The starting design was a 64-residue, three-helix minibinder against a Mycobacterium iron ABC transporter substrate-binding protein.

Target: MFAADRMRSLIEAVDQKFAAVAQRHPRWRGKKALLLQGRLWQGNVVATLAGWRTDFLNDMGLVIADSIKPFAVDQRGVIPRDHIKAVLDAADVLIWMTESPEDEKALLADPEIAASQATAQRRHIFTSKEQAGAIAFSSVLSYPVVAEQLPPQISQILGA

Starting design: SVDELLEEIEENRKKVVDNKPGLFSGPYTDDEYDEILKKEVLPKSDSPEYKKVFYLLFIGFRRR

Predicted complex (target, then binder):
């Protein structure tokens, strides 16, 4: 049982870190976020639907934008070319799980992303590979890093 | 120790992230991620019960 107690303690510490972010940022409450694959898939933007992979965003006070729901396929939203701008522009913060500066460059070079208000208003976060791995391939040890590194980037976008 | 096991898991996770380009660009299913976790991230402990407990707690954390 000592191993189970240690794991429970680590889980509680993660939860407390995200809750502390929400307490420091009451103006984030209800702001809309999207968690997005760092590369297009067959020309489409791929979003993570609301679920356990996005719960850490809810824990910080954010909500997952509803704009992706019509495009749900399994646990992904597959956003076709003619809906990219509208979907991105419905979110306040866009978190792209990029693995490199080349991924960021390719996303910003896409005509639909480039033309979006989200781009004009600089509402994108492009992760490092380590950040993307900490979010997408998470553990009780990786989430504290997310809770420390992501909020300053979100705050810069939201002004709060 | 539990802490040493957790550090081994975290090191393995970082190696998988570093060594599998496009891991977050393809539509990996949850089952595919779980197979990577099982085969490449979880430690090869001499205690199968301990490893199984860590795997269940790790997965349970993700799916709570």
């Amino acid at each position: 049982m000592f191993a189970a107690d240690r794991m429970r303690s680590l889980i509680e510490a993660v939860d407390q870190k995200f809750a502390a972010v929400a307490q420091r940022h009451p103006r984030w409450r209800g702001k809309k976020a999207l968690l997005l694959q760092g590369r297009l898939w067959q020309g489409n933007v791929v979003a993570t639907l609301a679920g356990w992979r996005t719960d850490f965003l809810n824990d910080m006070g954010l909500v997952i934008a509803d704009s992706i729901k019509p495009f749900a396929v399994d646990q992904r939203g597959v956003i076709p070319r003619d809906h990219i701008k509208a979907v991105l522009d419905a979110a306040d913060v866009l978190i792209w799980m990029t693995e490199s500066p080349e991924d960021e460059k390719a996303l910003l070079a896409d005509p639909e992303i480039a033309a979006s208000q989200a781009t004009a208003q600089r509402r994108h976060i492009f992760t490092s590979k380590e950040q993307a791995g900490a979010i997408a391939f998470s553990s009780v040890l990786s989430y504290p890093v997310v809770a420390e590194q992501l909020p300053p980037q979100i705050s810069q976008i939201l002004g709060a | 120790s539990v802490d040493e096991l957790l550090e081994e898991i975290e090191e393995n996770r970082k190696k998988v992230v570093d060594n599998k380009p496009g891991l977050f660009s393809g539509p990996y299913t949850d089952d595919e991620y779980d197979e990577i976790l099982k085969k490449e991230v979880l430690p090869k402990s001499d205690s199968p019960e301990y490893k199984k407990v860590f795997y269940l707690l790790f997965i349970g954390f993700r799916r709570r």

The binder's first helix ran from target Ala3 and Arg6 past Leu141 to Phe137 and Lys129. The following loop hydrogen-bonded through its backbone to target Glu99. The second helix lay against target Arg53 and Phe137, while the third helix and tail covered Met7, Ile11 and Trp52. All structures and outcomes here were computed, not measured.

## Mutant 1

Following the swap of Phe24 to Val, the complex was predicted to be more stable. This binder loop residue kept its backbone hydrogen bond to target Glu99 and its packing against Glu99, Ala132, Gly133 and Ala136, and added Phe137. A compact side chain probably fitted this helix surface more easily than a ring. The mutant became the incumbent.

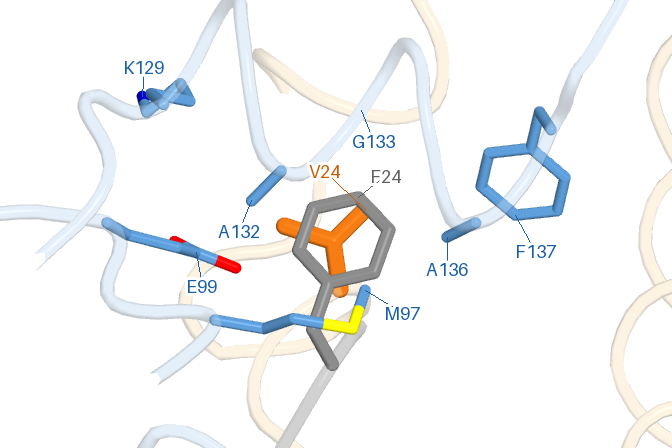
Phe24 to Val near target Glu99, Ala132, Gly133 and Ala136, with the old side chain gray, the new one orange and target residues blue. Dashes in these pictures mark polar contacts in a single prediction; some don't hold up in repeat predictions, and the text doesn't count them.

## Mutant 2

Predicted binding verdict for Leu6 to Gln, Glu10 to Arg, Gly26 to Lys and Asp30 to Glu: greatly worsened. Binder Leu6 and Glu10 had rested on target Leu141, Gly26 had bonded to Gln37 through its backbone, and Asp30 had formed a salt bridge with Arg53. The mutant could not be placed reliably on the target, so no individual swap could be blamed.

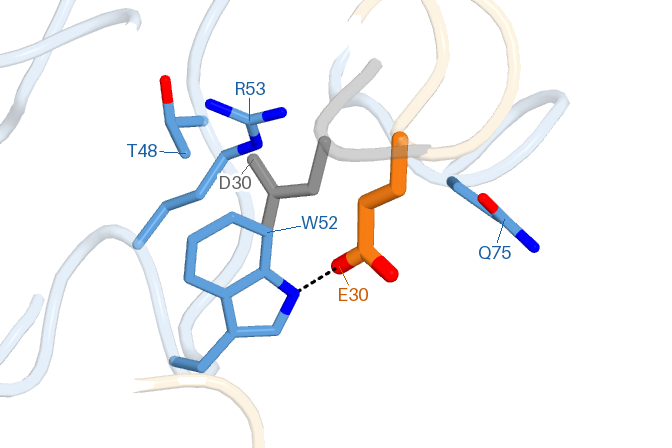
Asp30 to Glu beside target Thr48, Trp52 and Arg53.

## Mutant 3

The computed consequence of Val2 to Ala, Glu7 to Arg, Leu23 to Phe and Lys52 to Arg was weakened binding. Near the start of the binder, Ala2 no longer reached target Phe2 or Met7, and Arg52 also gave up Phe2. Position 7 stayed marginal, and Phe23 kept leucine's contacts. Thinner cover of the target's N-terminal region may have been the cost.

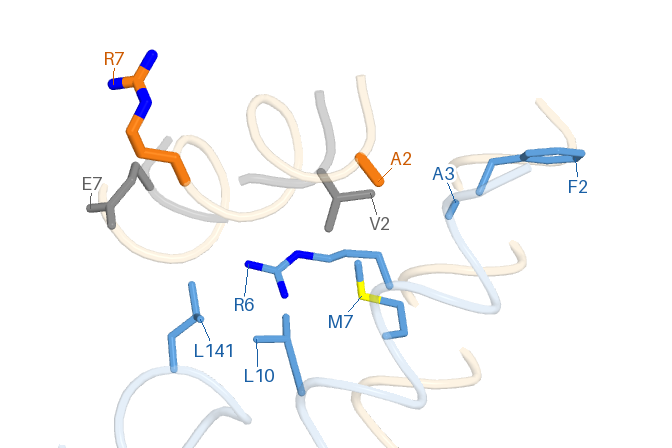
Val2 to Ala and Glu7 to Arg, with target Phe2, Ala3, Met7 and Leu141.

## Mutant 4

With Tyr33 changed to Arg, binding was expected to be poorer. On the binder's second helix, tyrosine had packed against target Arg53, Ala136 and Phe137, whereas arginine kept only Phe137. Replacing a ring with a positive charge near Arg53 plausibly hurt.

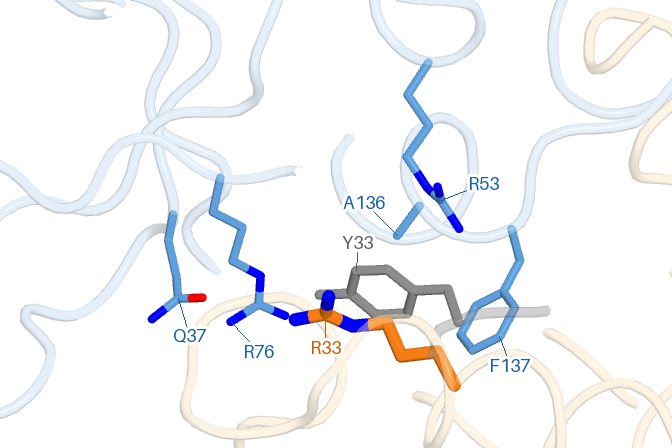
Tyr33 to Arg among target Arg53, Ala136 and Phe137.

## Mutant 5

The Asp31 to Tyr and Arg63 to Trp swaps reduced predicted affinity. Binder Asp31 had only grazed target Gln75, while Arg63 in the tail had leaned on Trp52. Neither new ring found a lasting partner, so the added hydrophobic surface apparently went unused.

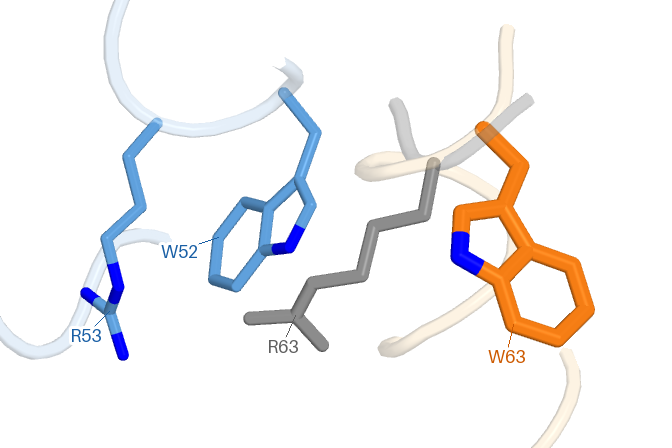
Arg63 to Trp near target Trp52 and Arg53.

## Mutant 6

Following Leu57 to Lys and Arg62 to Leu, the modelled complex was less stable. Leu57, on the binder's third helix, had packed against target Met7, Ile11 and Val140, but lysine merely brushed Ser138. Leu62 lost arginine's salt bridges to target Asp15 and Asp59, although binder Arg63 took them over. Either swap could have contributed.

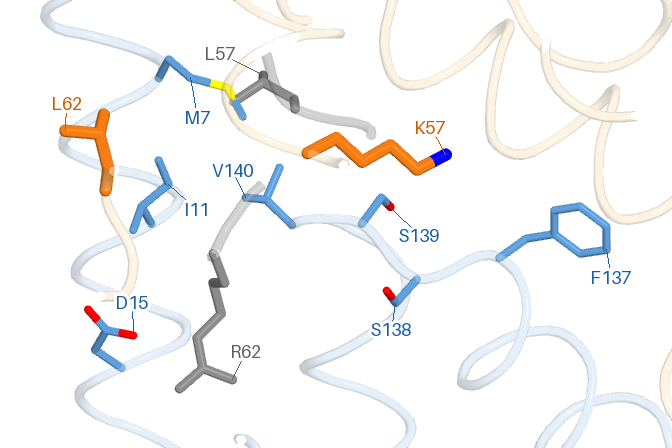
Leu57 to Lys and Arg62 to Leu, with target Met7, Ile11, Asp15 and Val140.

## Mutant 7

Predicted verdict for Leu57 to Arg: worsened binding. Arginine still reached target Met7 and Ile11 but lost both the packing and the backbone hydrogen bond with Val140. Together with the lysine mutant, this suggested that a positive charge suited this greasy patch poorly.

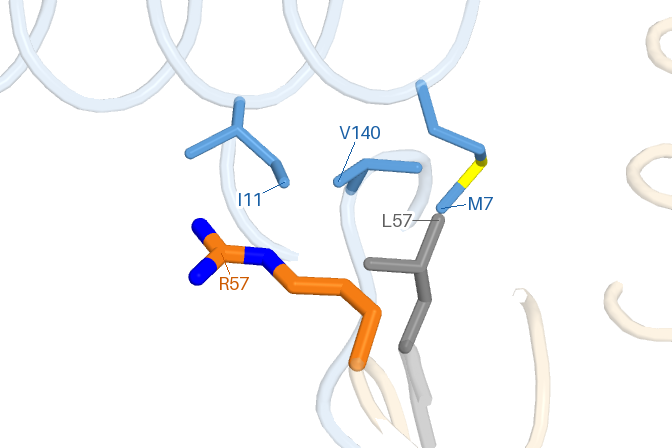
Leu57 to Arg near target Met7, Ile11 and Val140, with the old binder laid onto the new pose.

## Mutant 8

Leu5 to Phe and Glu7 to Ala weakened binding in the prediction. On the first helix, Phe5 lost leucine's contact with target Phe2, while position 7 skimmed Leu141 as before. The binder loop also lost backbone bonds to target Gln37 and Arg76, so the cost may not have been purely local.

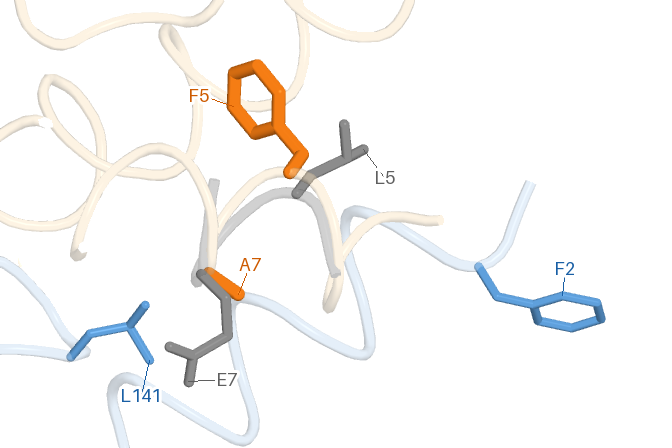
Leu5 to Phe and Glu7 to Ala, with target Phe2 and Leu141.

## Mutant 9

With Tyr28 to Asn and Asp31 to His, binding was expected to be comparable. The binder backbone at 28 traded a hydrogen bond to target Gln37 for one to Arg76, and His31 dropped a faint contact with Gln75. Neither side chain seemed to carry much of this interface, and the incumbent stayed.

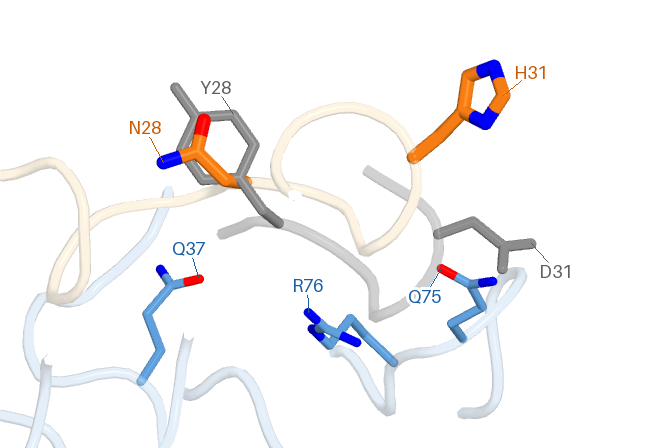
Tyr28 to Asn and Asp31 to His beside target Gln37, Gln75 and Arg76.

## Mutant 10

The Glu10 to Lys swap reduced modelled affinity. Glutamate, midway along the first helix, had packed on target Leu141, whereas lysine held no steady contact. Binder Leu6 also slipped off target Val140. Lost packing was a plausible cause, since no salt bridge had been broken at position 10.

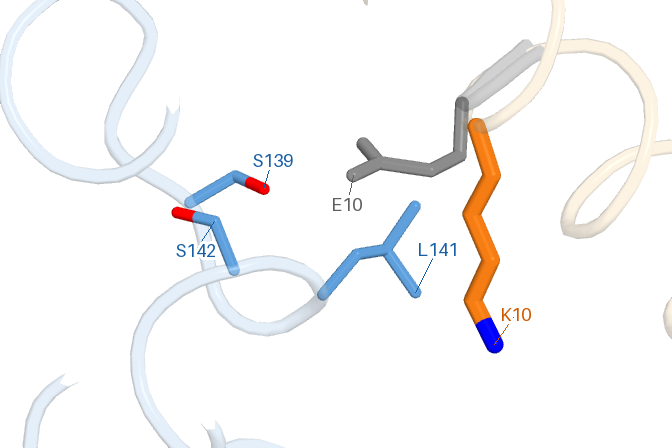
Glu10 to Lys near target Ser139, Leu141 and Ser142.

## Mutant 11

Following Val17 to Ile, Tyr33 to Arg, Ile59 to Asn and Phe61 to Arg, the complex was predicted to be more stable. Binder Arg61 gave up some of phenylalanine's packing but formed salt bridges with target Asp15 and Asp59, while lying against Val14, Phe18 and Tyr143. Ile17 added target Gly133, and position 59 remained off the interface.

Binder Arg33 sat close to the like-charged target Arg53 and had been unfavorable alone. The other swaps may have outweighed it, though none was isolated. All four passed into the new incumbent.

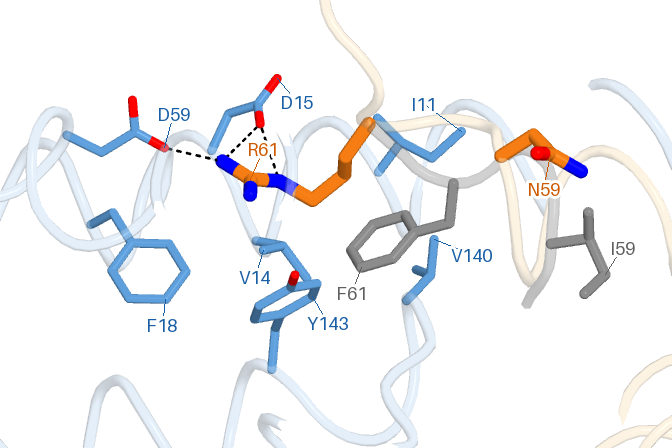
Phe61 to Arg and Ile59 to Asn, with target Val14, Asp15, Asp59 and Tyr143.

## Mutant 12

Predicted binding verdict for Asp3 to Ala, Glu49 to Leu, Leu56 to Asn and Gly60 to Arg: much worsened. Binder Ala3 could not keep the salt bridge to target Arg6, Asn56 left Met7, and Leu49 hardly reached Ala3. Arg60 gained packing on target Ile11, which apparently did not offset the combined losses along that helix.

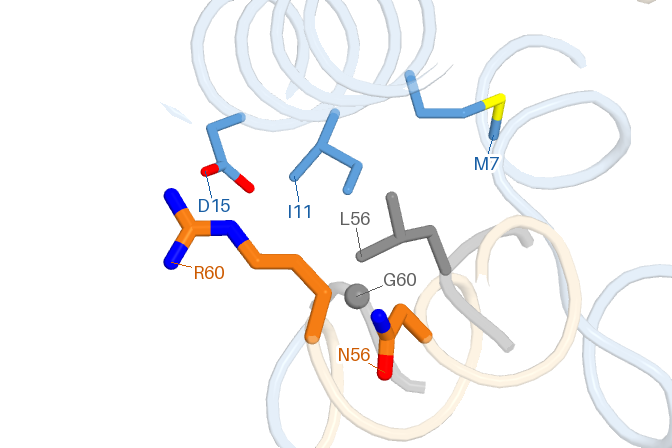
Gly60 to Arg and Leu56 to Asn, with target Met7, Ile11 and Asp15.

## Mutant 13

The computed consequence of Thr29 to Ser and Pro43 to Glu was strengthened binding. Ser29, at the end of the binder loop, settled against target Arg76, which threonine had only grazed. Binder Asp30 gained a hydrogen bond to target Thr48, and Glu10 gained one to Ser142. Position 43 made no steady contact either way, though removing proline might have eased the second helix. The pair was carried forward together.

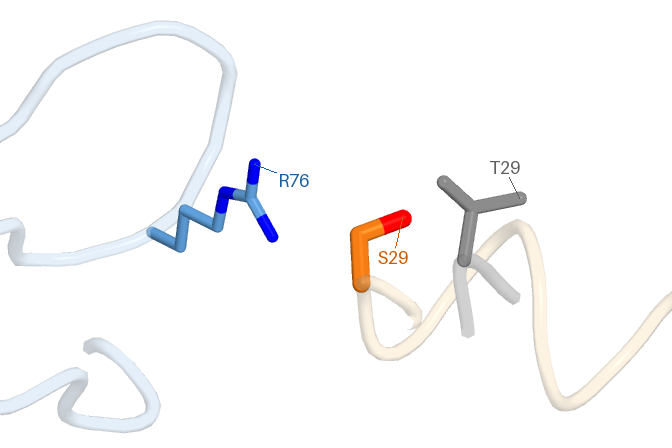
Thr29 to Ser beside target Arg76.

## Mutant 14

With Glu10 to Trp, Ile17 to Leu, Ser25 to Ala and Leu57 to Glu, binding was expected to be comparable. Binder Trp10 lost the hydrogen bond to target Ser142 but spread across Phe137, Leu141 and Ser142. Leu17 exchanged target Gly133 for Phe137. Ala25 lost serine's side-chain bonds to target Arg39 and Asp103 but retained the backbone bonds. Glu57 still packed on target Met7 and bonded to the Val140 backbone. Gains and losses may have cancelled, and the incumbent remained.

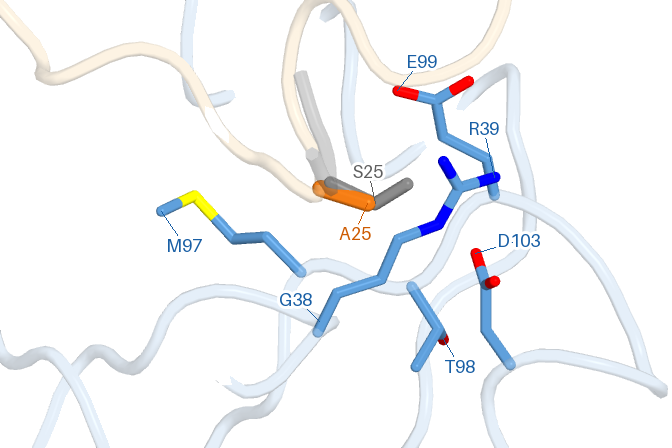
Ser25 to Ala near target Gly38, Arg39, Glu99 and Asp103.

## Mutant 15

The Val24 to Tyr swap sharply reduced predicted affinity. Tyrosine still touched target Glu99, Ala132 and Ala136, but the backbone hydrogen bond to Glu99 was gone, as was binder Ser25's side-chain bond to target Arg39. A bulky ring probably displaced the loop, consistent with valine's earlier advantage over phenylalanine.

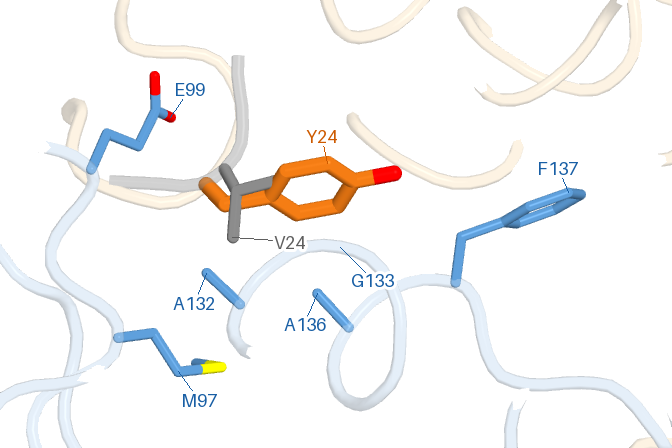
Val24 to Tyr among target Glu99, Ala132 and Ala136.

## Mutant 16

Following Asp3 to Gln, Tyr28 to Glu, Asp31 to Ser and Leu57 to Phe, the modelled complex was less stable. Binder Gln3 reduced the salt bridge with target Arg6 to a hydrogen bond, and Ser31 lost one that Asp31 had by then formed with Arg53. Phe57 lost target Met7 and Leu141, while position 28 stayed peripheral. Charge pairing and packing may both have mattered.

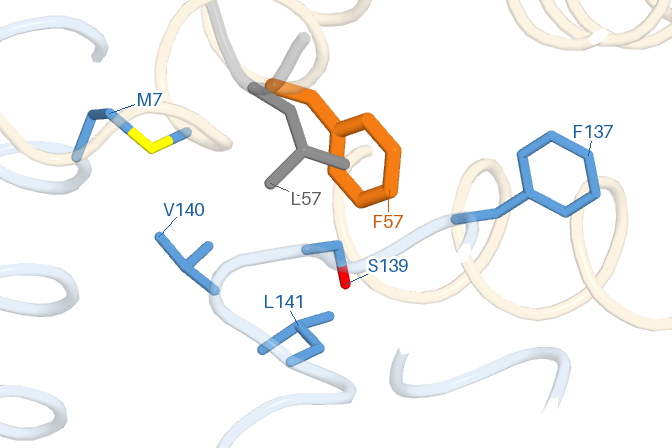
Leu57 to Phe near target Met7, Ser139 and Leu141.

## Mutant 17

Predicted verdict for Arg61 to Gln: worsened binding. In this incumbent, binder Arg61 had shifted to lie along target Trp52, Ser138 and Ser139, with a hydrogen bond to the Phe137 backbone. Glutamine kept that bond and Ser138 but lost Trp52 and Ser139. Arginine's reach seemed worth its proximity to the positive target Arg53.

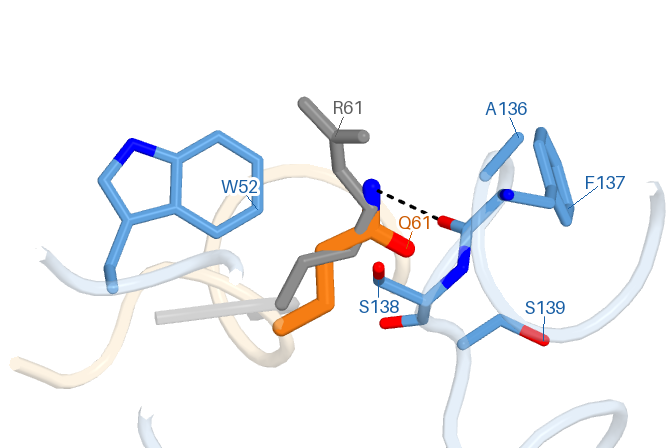
Arg61 to Gln beside target Trp52, Phe137, Ser138 and Ser139.

## Mutant 18

Pro27 to Asn, Leu57 to Gln, Arg61 to Tyr and Arg62 to Tyr weakened computed binding. Binder Asn27 gained contacts with target Trp41 and Arg76, but Gln57 lost Met7 and Leu141. Both tyrosines left target Trp52 for the Ile11 patch, and Tyr61 dropped the bond to the Phe137 backbone. The new contacts apparently did not repay these losses.

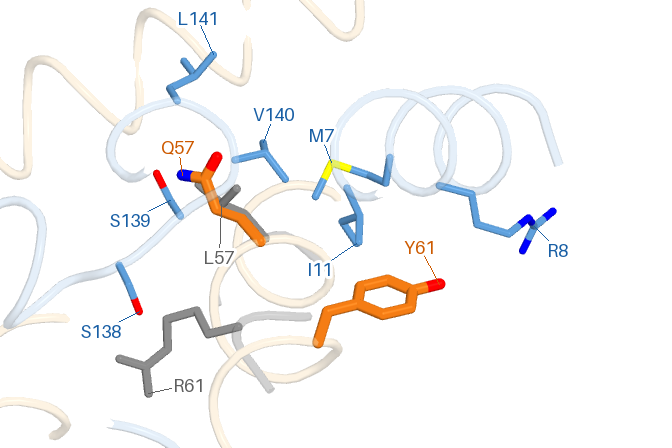
Arg61 to Tyr and Leu57 to Gln, with target Met7, Ile11, Ser139 and Leu141.

## What the predictions favored

Mutant 13 was the best design overall, with a confidently modelled interface and far better predicted binding than the start. It carried Val17 to Ile, Phe24 to Val, Thr29 to Ser, Tyr33 to Arg, Pro43 to Glu, Ile59 to Asn and Phe61 to Arg.

Final design: SVDELLEEIEENRKKVIDNKPGLVSGPYSDDERDEILKKEVLEKSDSPEYKKVFYLLFNGRRRR

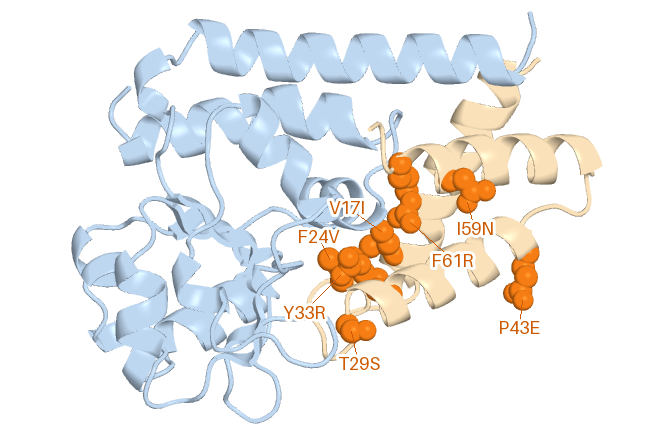
The final complex, with the target pale blue, the binder pale orange and side chains that differ from the start as orange spheres.

The predictions favored a compact hydrophobic residue at binder position 24, in a loop whose backbone bonded to target Gln37, Arg39 and Glu99. They favored leucine at 57 against target Met7 and Leu141, although glutamate passed in one combination. Position 10 appeared to need a side chain that stayed on target Leu141, as glutamate and tryptophan did. At 61, arginine's long reach was preferred to glutamine.

Around this core, the best model paired binder Asp3 with target Arg6, Asp18 with Lys129, and Asp31 and Asp34 with Arg53. Its arginine-rich tail met target Asp15, Asp55 and Asp59, though few of these pairings were probed singly. The predictions argued against aromatic bulk at 24 and positive charge at 10 or 57. They also disfavored arginine at 33 on its own, even though the final design carried it.